# Editing a nanobody against HigA

The target is the addiction module antidote protein HigA: MSKRTEPIHPGEHLAEFLEEYGISQYRLAKDISVSARRINEIVRGQRAVTADTALRLGCYFDMSAQFWMNLQASYDLARAMQTPGWKRKSIRRRRDAGSPGDGPRSVVMT

The starting nanobody, numbered sequentially along its chain: EVQLVESGGGVVQPGGSLRLSCAASGFTVGKATVYWYRQAAGIERELIARIVGKDDTKYVDSVKGRFTISRDNSENTMYLQMNSLRAEDTGLYYCAKLNRNPQGYVSTLIWGQGTLVTVSS

Computed backbone of the complex, before any changes:
Amino acid sequence: MSKRTEPIHPGEHLAEFLEEYGISQYRLAKDISVSARRINEIVRGQRAVTADTALRLGCYFDMSAQFWMNLQASYDLARAMQTPGWKRKSIRRRRDAGSPGDGPRSVVMT
Amino acid sequence: EVQLVESGGGVVQPGGSLRLSCAASGFTVGKATVYWYRQAAGIERELIARIVGKDDTKYVDSVKGRFTISRDNSENTMYLQMNSLRAEDTGLYYCAKLNRNPQGYVSTLIWGQGTLVTVSS
Repeated sequence: MSKRTEPIHPGEHLAEFLEEYGISQYRLAKDISVSARRINEIVRGQRAVTADTALRLGCYFDMSAQFWMNLQASYDLARAMQTPGWKRKSIRRRRDAGSPGDGPRSVVMT
Repeated sequence: EVQLVESGGGVVQPGGSLRLSCAASGFTVGKATVYWYRQAAGIERELIARIVGKDDTKYVDSVKGRFTISRDNSENTMYLQMNSLRAEDTGLYYCAKLNRNPQGYVSTLIWGQGTLVTVSS
């Protein structure tokens, strides 16, 4: 299978915000009352942005926590689709599982 | 308007060196997250290097120790120094910038047009 574009972790956006505002990871962690390790691991792409972290970042940067949750969800899905052992072919579609046999007529899916 | 223009591609022998440039306009390269990607024929683009903040660089394993990403903020230009080139490094090389505002549910990049690198004996 051809190599796919590597997914972008939400931490890449966080790193750019920190650089643009001139805020260190330590200062961010202090200001939102989390450990510096949590911030560092997010920035390095080693830790997920949880809802708790998304709320704290949203408050701090005066933006929607949903921004962070959407980025995390997209990242998680992209990573899961690229994980070795992902087996789309082993999953029955609901239509095929409920169909009694060789009906050539199919419902148009939109 | 944000623009990225790559240059410096060409034909080089295995073991050779090449330096790619990415001239940026419409943003400050020293304050953005910027990347190098490459694309071999028949393959999706792959990330090879990024730089964020002052000196935070990251490389994929296949180029570590051979490629170096850097910036010259006075010229608003990013570079990729490529040493010990191999035939598998042949491809179209793109610079990219992280878009500040993702679209929908995904992060997006702003791309240059690419510069071709051919490693051939």

Every structure and every effect on binding described here is computed rather than measured.

1. The starting nanobody is the current lead, and it has no reliable placement on HigA from which to read contacts. Can L98→K, R100→Y and P102→Y, made together in its CDR3 loop, be regarded as beneficial? No, they are predicted to be detrimental. The placement stays uncertain, and no single edit can be blamed.

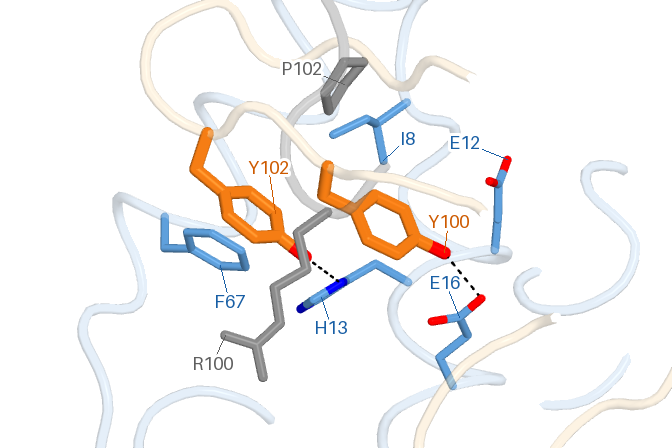
R100→Y and P102→Y near target I8, E12, H13, E16 and F67, with the old binder overlaid on the new pose (old side chains gray, new ones orange, target residues blue). Only one of the repeated predictions is pictured each time, with dashes for its possible hydrogen bonds; the text follows the consensus of the predictions, so the two can differ.

2. Suppose L109→S puts a small polar side chain in place of a CDR3 leucine. Would the nanobody become a poorer binder? Yes, a poorer one, by prediction. Neither version settles on the target, so contacts offer no explanation.

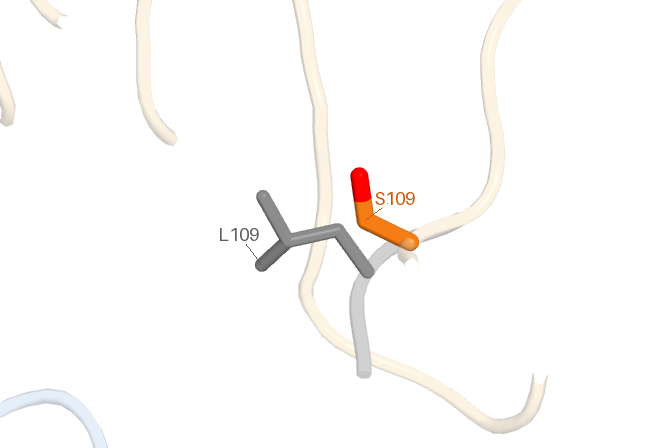
L109→S, with the old binder overlaid and no target residue close enough to draw.

3. Following R50→L, which removes a positive charge from CDR2, how does the variant compare with the current lead? It is predicted to bind worse, and its position on HigA remains unresolved.

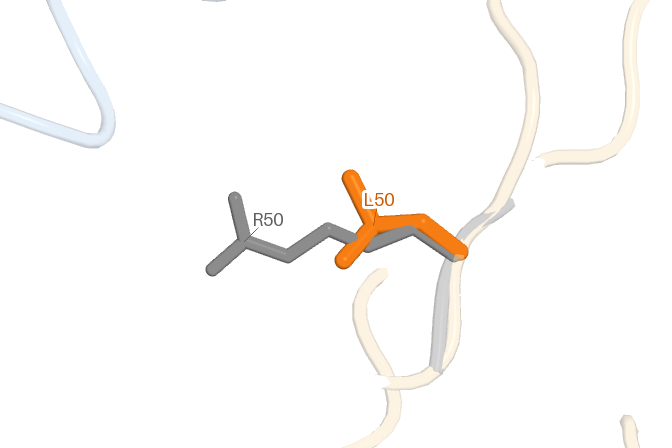
R50→L, with the old binder overlaid and no target residue in drawing range.

4. K97→Y exchanges a lysine at the base of CDR3 for an aromatic residue. Does the variant gain or lose affinity? It loses predicted affinity, with no dependable complex to show why.

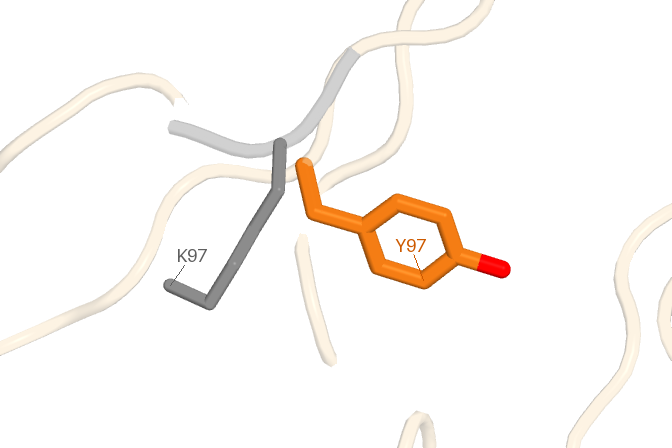
K97→Y, with the old binder overlaid and no target residue nearby.

5. How do R50→S in CDR2 and L98→F and R100→G in CDR3 jointly affect the nanobody? As modelled, it probably underperforms the current lead. Two positive charges go and a ring arrives, but their effects cannot be separated, and no clear binding mode emerges.

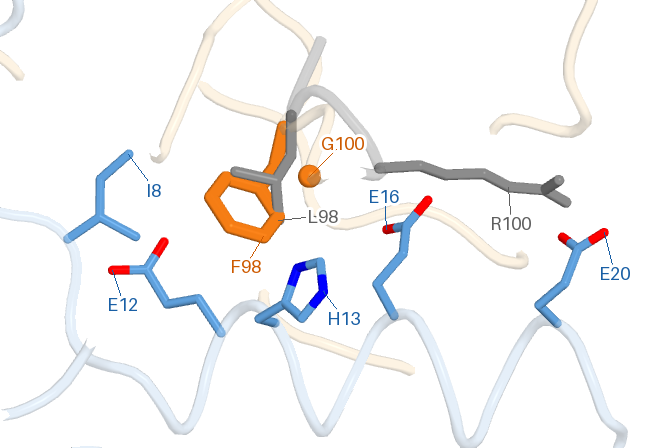
L98→F and R100→G with target I8, E12, H13, E16 and E20.

6. T108→S keeps a hydroxyl in CDR3 and drops a methyl group. Does it strengthen or weaken the complex? It weakens the computed complex, whose geometry is too uncertain to suggest a cause.

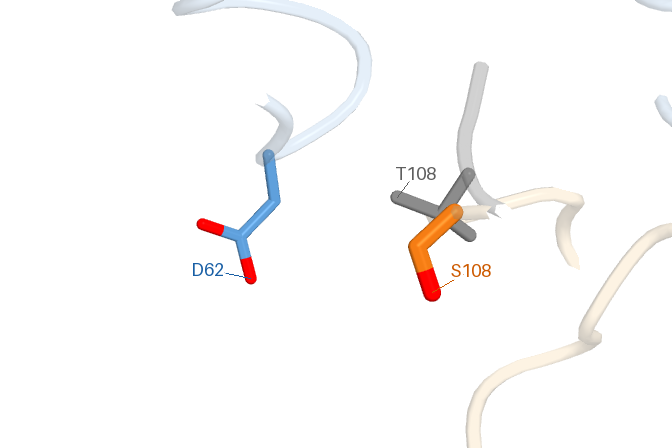
T108→S near target D62, with the old binder overlaid.

7. Can Y105→K, trading a CDR3 ring for a flexible, charged chain, be counted as helpful for engaging HigA? No, it is expected to be harmful. Again, there are no trustworthy contacts to interpret.

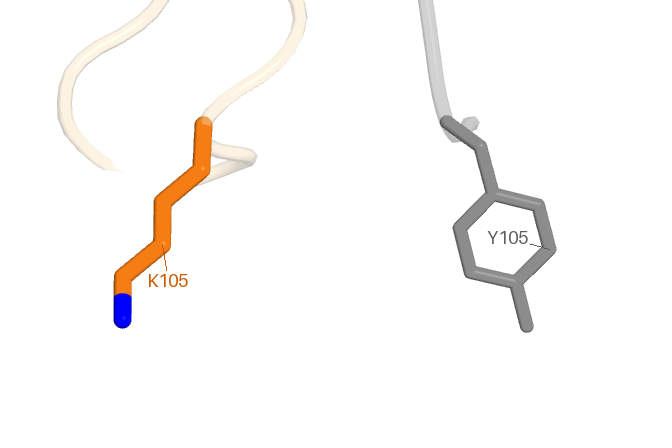
Y105→K, with the old binder overlaid and no target residue near enough to show.

8. Suppose L109→G removes that CDR3 side chain altogether. Would binding be poorer? Yes, the prediction is poorer, still without a defined placement. Since serine also falls short, leucine's nonpolar bulk may be useful here.

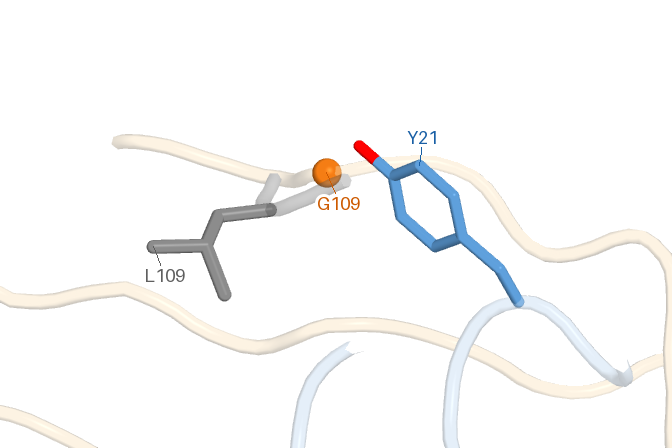
L109→G near target Y21, with the old binder overlaid.

9. After R50→A trims the CDR2 arginine to a methyl group, how does binding compare? It is computed to be worse, and the docking stays ambiguous. Leucine and alanine both do worse than arginine, suggesting that its charge or reach matters.

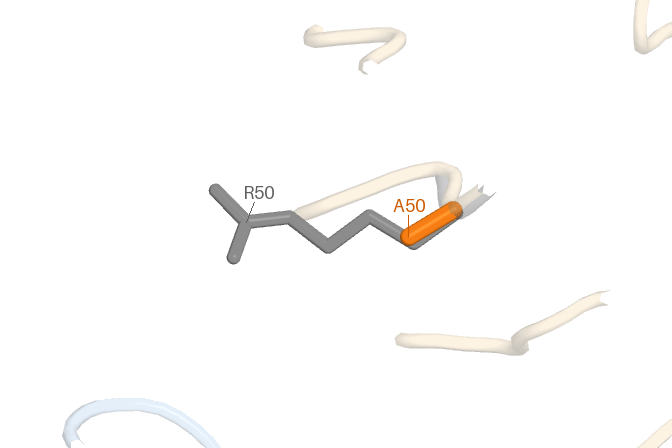
R50→A, with the old binder overlaid and no target residue within range.

10. P102→V replaces a CDR3 proline, which has no assignable contacts, with a branched nonpolar residue. Is affinity gained or lost? Predicted affinity is gained, and this variant becomes the current lead. The nanobody now takes a defined position, with V102 against target F67 and L71. Valine plausibly suits this hydrophobic helical patch, and releasing proline's backbone constraint may help. Tyrosine here brings no gain in the first variant, though other edits cloud that comparison.

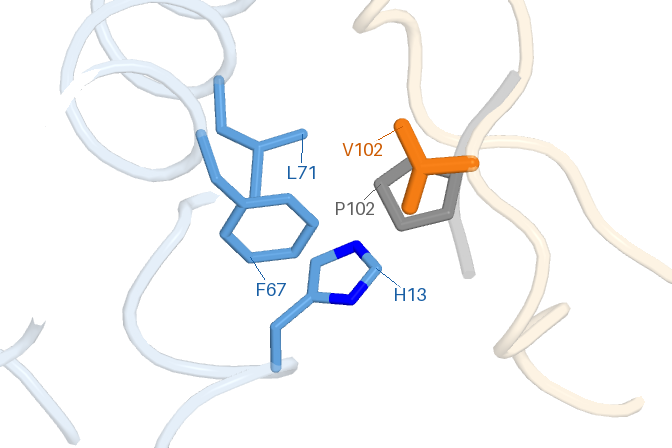
P102→V with target H13, F67 and L71.

11. In CDR3, Y105 rests against target F67 and N70. How does Y105→F, removing its hydroxyl, affect the nanobody? It probably matches the current lead in predicted binding, and the edit is not kept. F105 lies against target A73 instead. Binder K31 gains contact with target E20, and binder Y35 with I8 and E12. Meanwhile, binder K58 loses its hydrogen bond to the target's R44 backbone, and binder L98 and R100 lose packing against I8 and E16, respectively. These changes may roughly cancel.

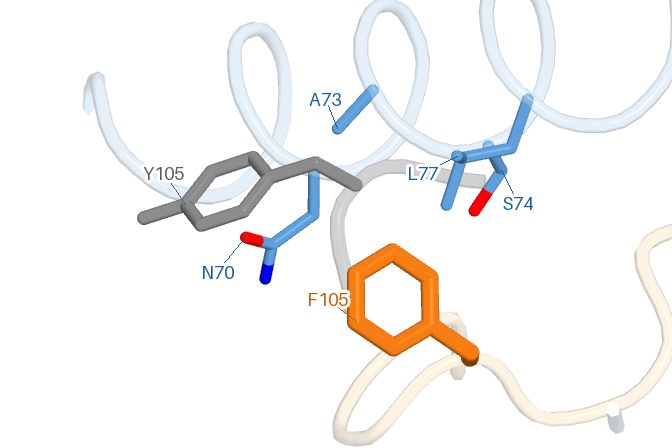
Y105→F near target N70, A73, S74 and L77, with the old binder overlaid.

12. The backbone of T33 in CDR1 hydrogen-bonds to target E16. In CDR3, L98 sits against target I8, E12 and H13, while V106 grazes target S74. Do T33→L, L98→F and V106→I together strengthen or weaken the complex? They greatly weaken it in the prediction, and the nanobody no longer has a credible placement. All three side chains grow, so crowding is a possible cause, but none is tested alone.

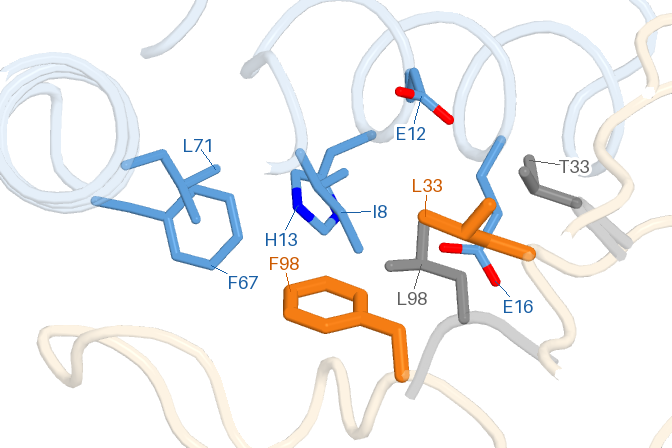
L98→F and T33→L with target I8, E12, H13, E16, F67 and L71.

13. V52 in CDR2 contacts target E12. In CDR3, R100 leans on target E16 and forms a salt bridge with E20, while S107 contacts target I8 and hydrogen-bonds to H13. Can V52→I, R100→K and S107→G be regarded as beneficial? No, the set is predicted to be detrimental and is dropped. I52 still meets E12 and K100 keeps the E20 bridge, but K100 no longer packs against E16, and G107 only brushes target L71. The nanobody shifts, gaining packing through its Y35, R50 and L98 while losing the K58 hydrogen bond and Y105's contacts with target F67 and N70. The losses may outweigh the gains, though the responsible edit is unknown.

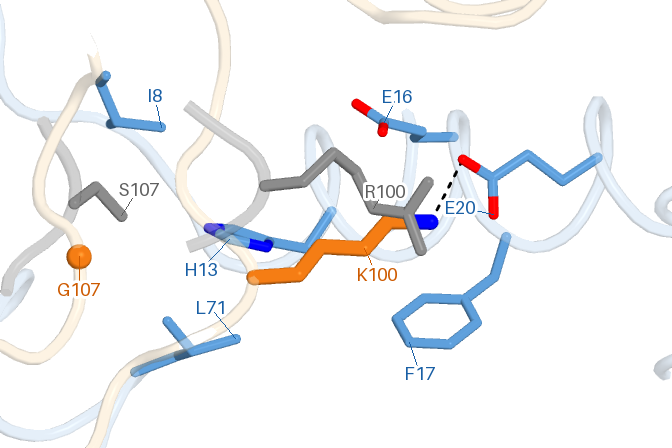
R100→K and S107→G with target I8, H13, E16, F17, E20 and L71.

14. D56 in CDR2 makes only glancing contact with target R44. Suppose D56→I were present: would the nanobody be a poorer binder? No, a better one by prediction, and it becomes the current lead, retaining V102. I56 packs against R44, although binder Y105 loses its packing with target F67. Aspartate may seem the natural partner for arginine, but arginine also has a hydrocarbon stem, which isoleucine may cover more effectively.

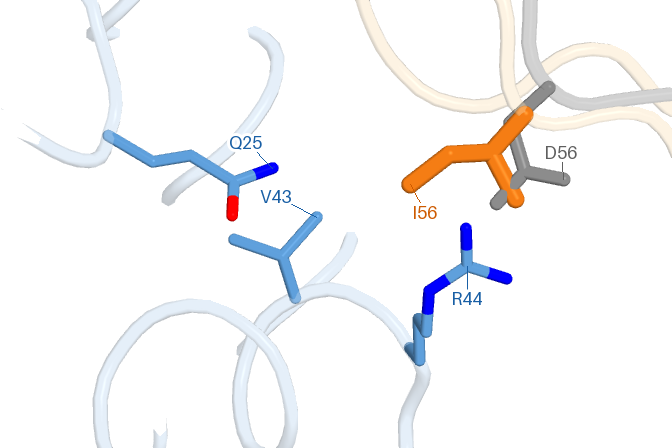
D56→I with target Q25, V43 and R44.

15. G104 in CDR3 has no persistent contact with HigA. Following G104→L, how does the variant compare with the current lead? It is modelled to bind worse, so glycine stays. Leucine finds no lasting partner either. Binder V102 loses contact with target L71, and binder Y37 loses both its packing against target T5 and its hydrogen bond to the E6 backbone. Glycine may permit a loop shape that leucine disfavors.

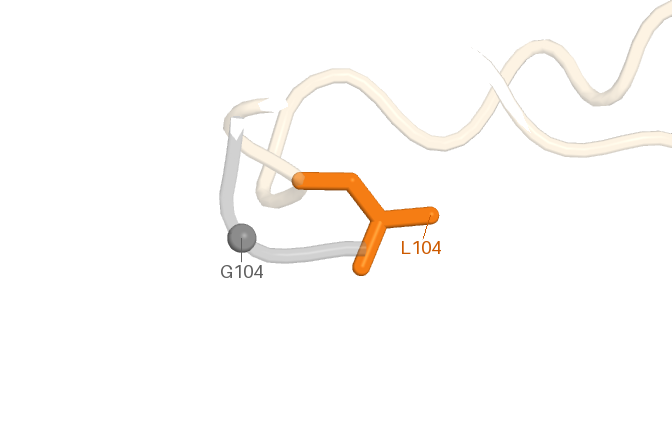
G104→L, with no target residue close enough to draw.

16. Within CDR3, N99 skims target H13, Y105 contacts target N70 and hydrogen-bonds through its own backbone to S74, and S107 meets target I8 and hydrogen-bonds to H13. With N99→Y, Y105→F and S107→A, does the variant gain or lose affinity? It gains predicted affinity and becomes the current lead. Y99 still only skims H13, A107 lightly touches target H13, F67 and L71, and F105 settles against target S64, Q66 and F67. Binder R50 gains a salt bridge with target E6, and binder Y35 and L98 gain packing against I8 and E16, respectively. Binder Y37 releases target T5 and E6, and binder E44 loses its salt bridge to target R4. The reseated ring may contribute, but Y105→F alone makes little difference in the earlier lead, so the credit belongs to the combination.

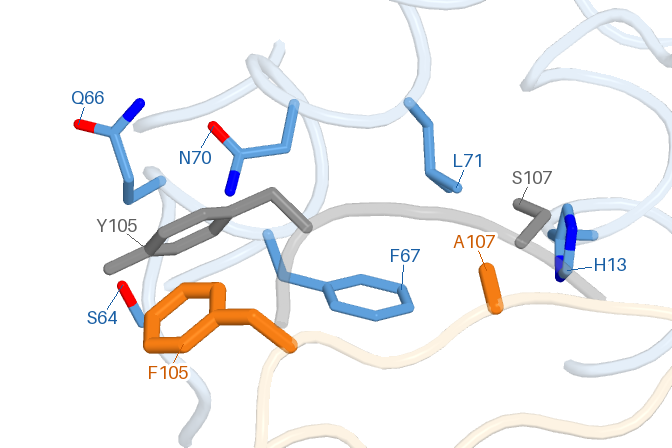
Y105→F and S107→A near target H13, S64, Q66, F67, N70 and L71, with the old binder overlaid.

The best design overall carries D56→I, N99→Y, P102→V, Y105→F and S107→A: EVQLVESGGGVVQPGGSLRLSCAASGFTVGKATVYWYRQAAGIERELIARIVGKDITKYVDSVKGRFTISRDNSENTMYLQMNSLRAEDTGLYYCAKLYRNVQGFVATLIWGQGTLVTVSS

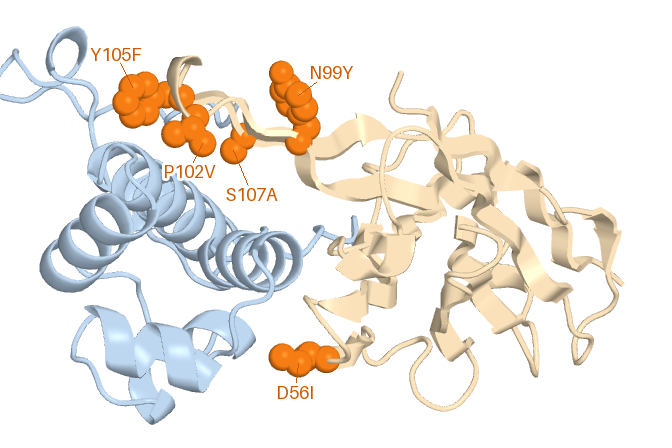
The whole final complex, with HigA pale blue, the nanobody pale orange and side chains that differ from the start as orange spheres.

What, then, does HigA want from a binder? This design is predicted to bind far better than the start, although its modelled interface is only moderately certain. Along the target's acidic surface, the predictions favor positive charges and hydrogen-bonding groups. Binder R50 pairs with target E6 and E12, while binder R100 pairs with E16 and E20, hydrogen-bonds to H13 and lies against F17 and F67. The nanobody's T33 and Y35 add hydrogen bonds there, and its K31, V52, K54 and L98 add packing. The backbone of framework L47 bonds to target T5.

Elsewhere, the predictions favor nonpolar side chains: valine at binder position 102 against target M63 and F67, isoleucine at 56 against target R44, whose backbone binder K58 holds, and phenylalanine at 105 against target S64, Q66 and F67, in company with binder Y99 and A107. They disfavor replacing the nanobody's R50 with leucine or alanine, shrinking L109, and introducing tyrosine at 97, leucine at 104, lysine at 105 or serine at 108. Changing L98 or R100 also looks risky, as does enlarging positions 33, 98 and 106 together, though that evidence comes only from combined edits.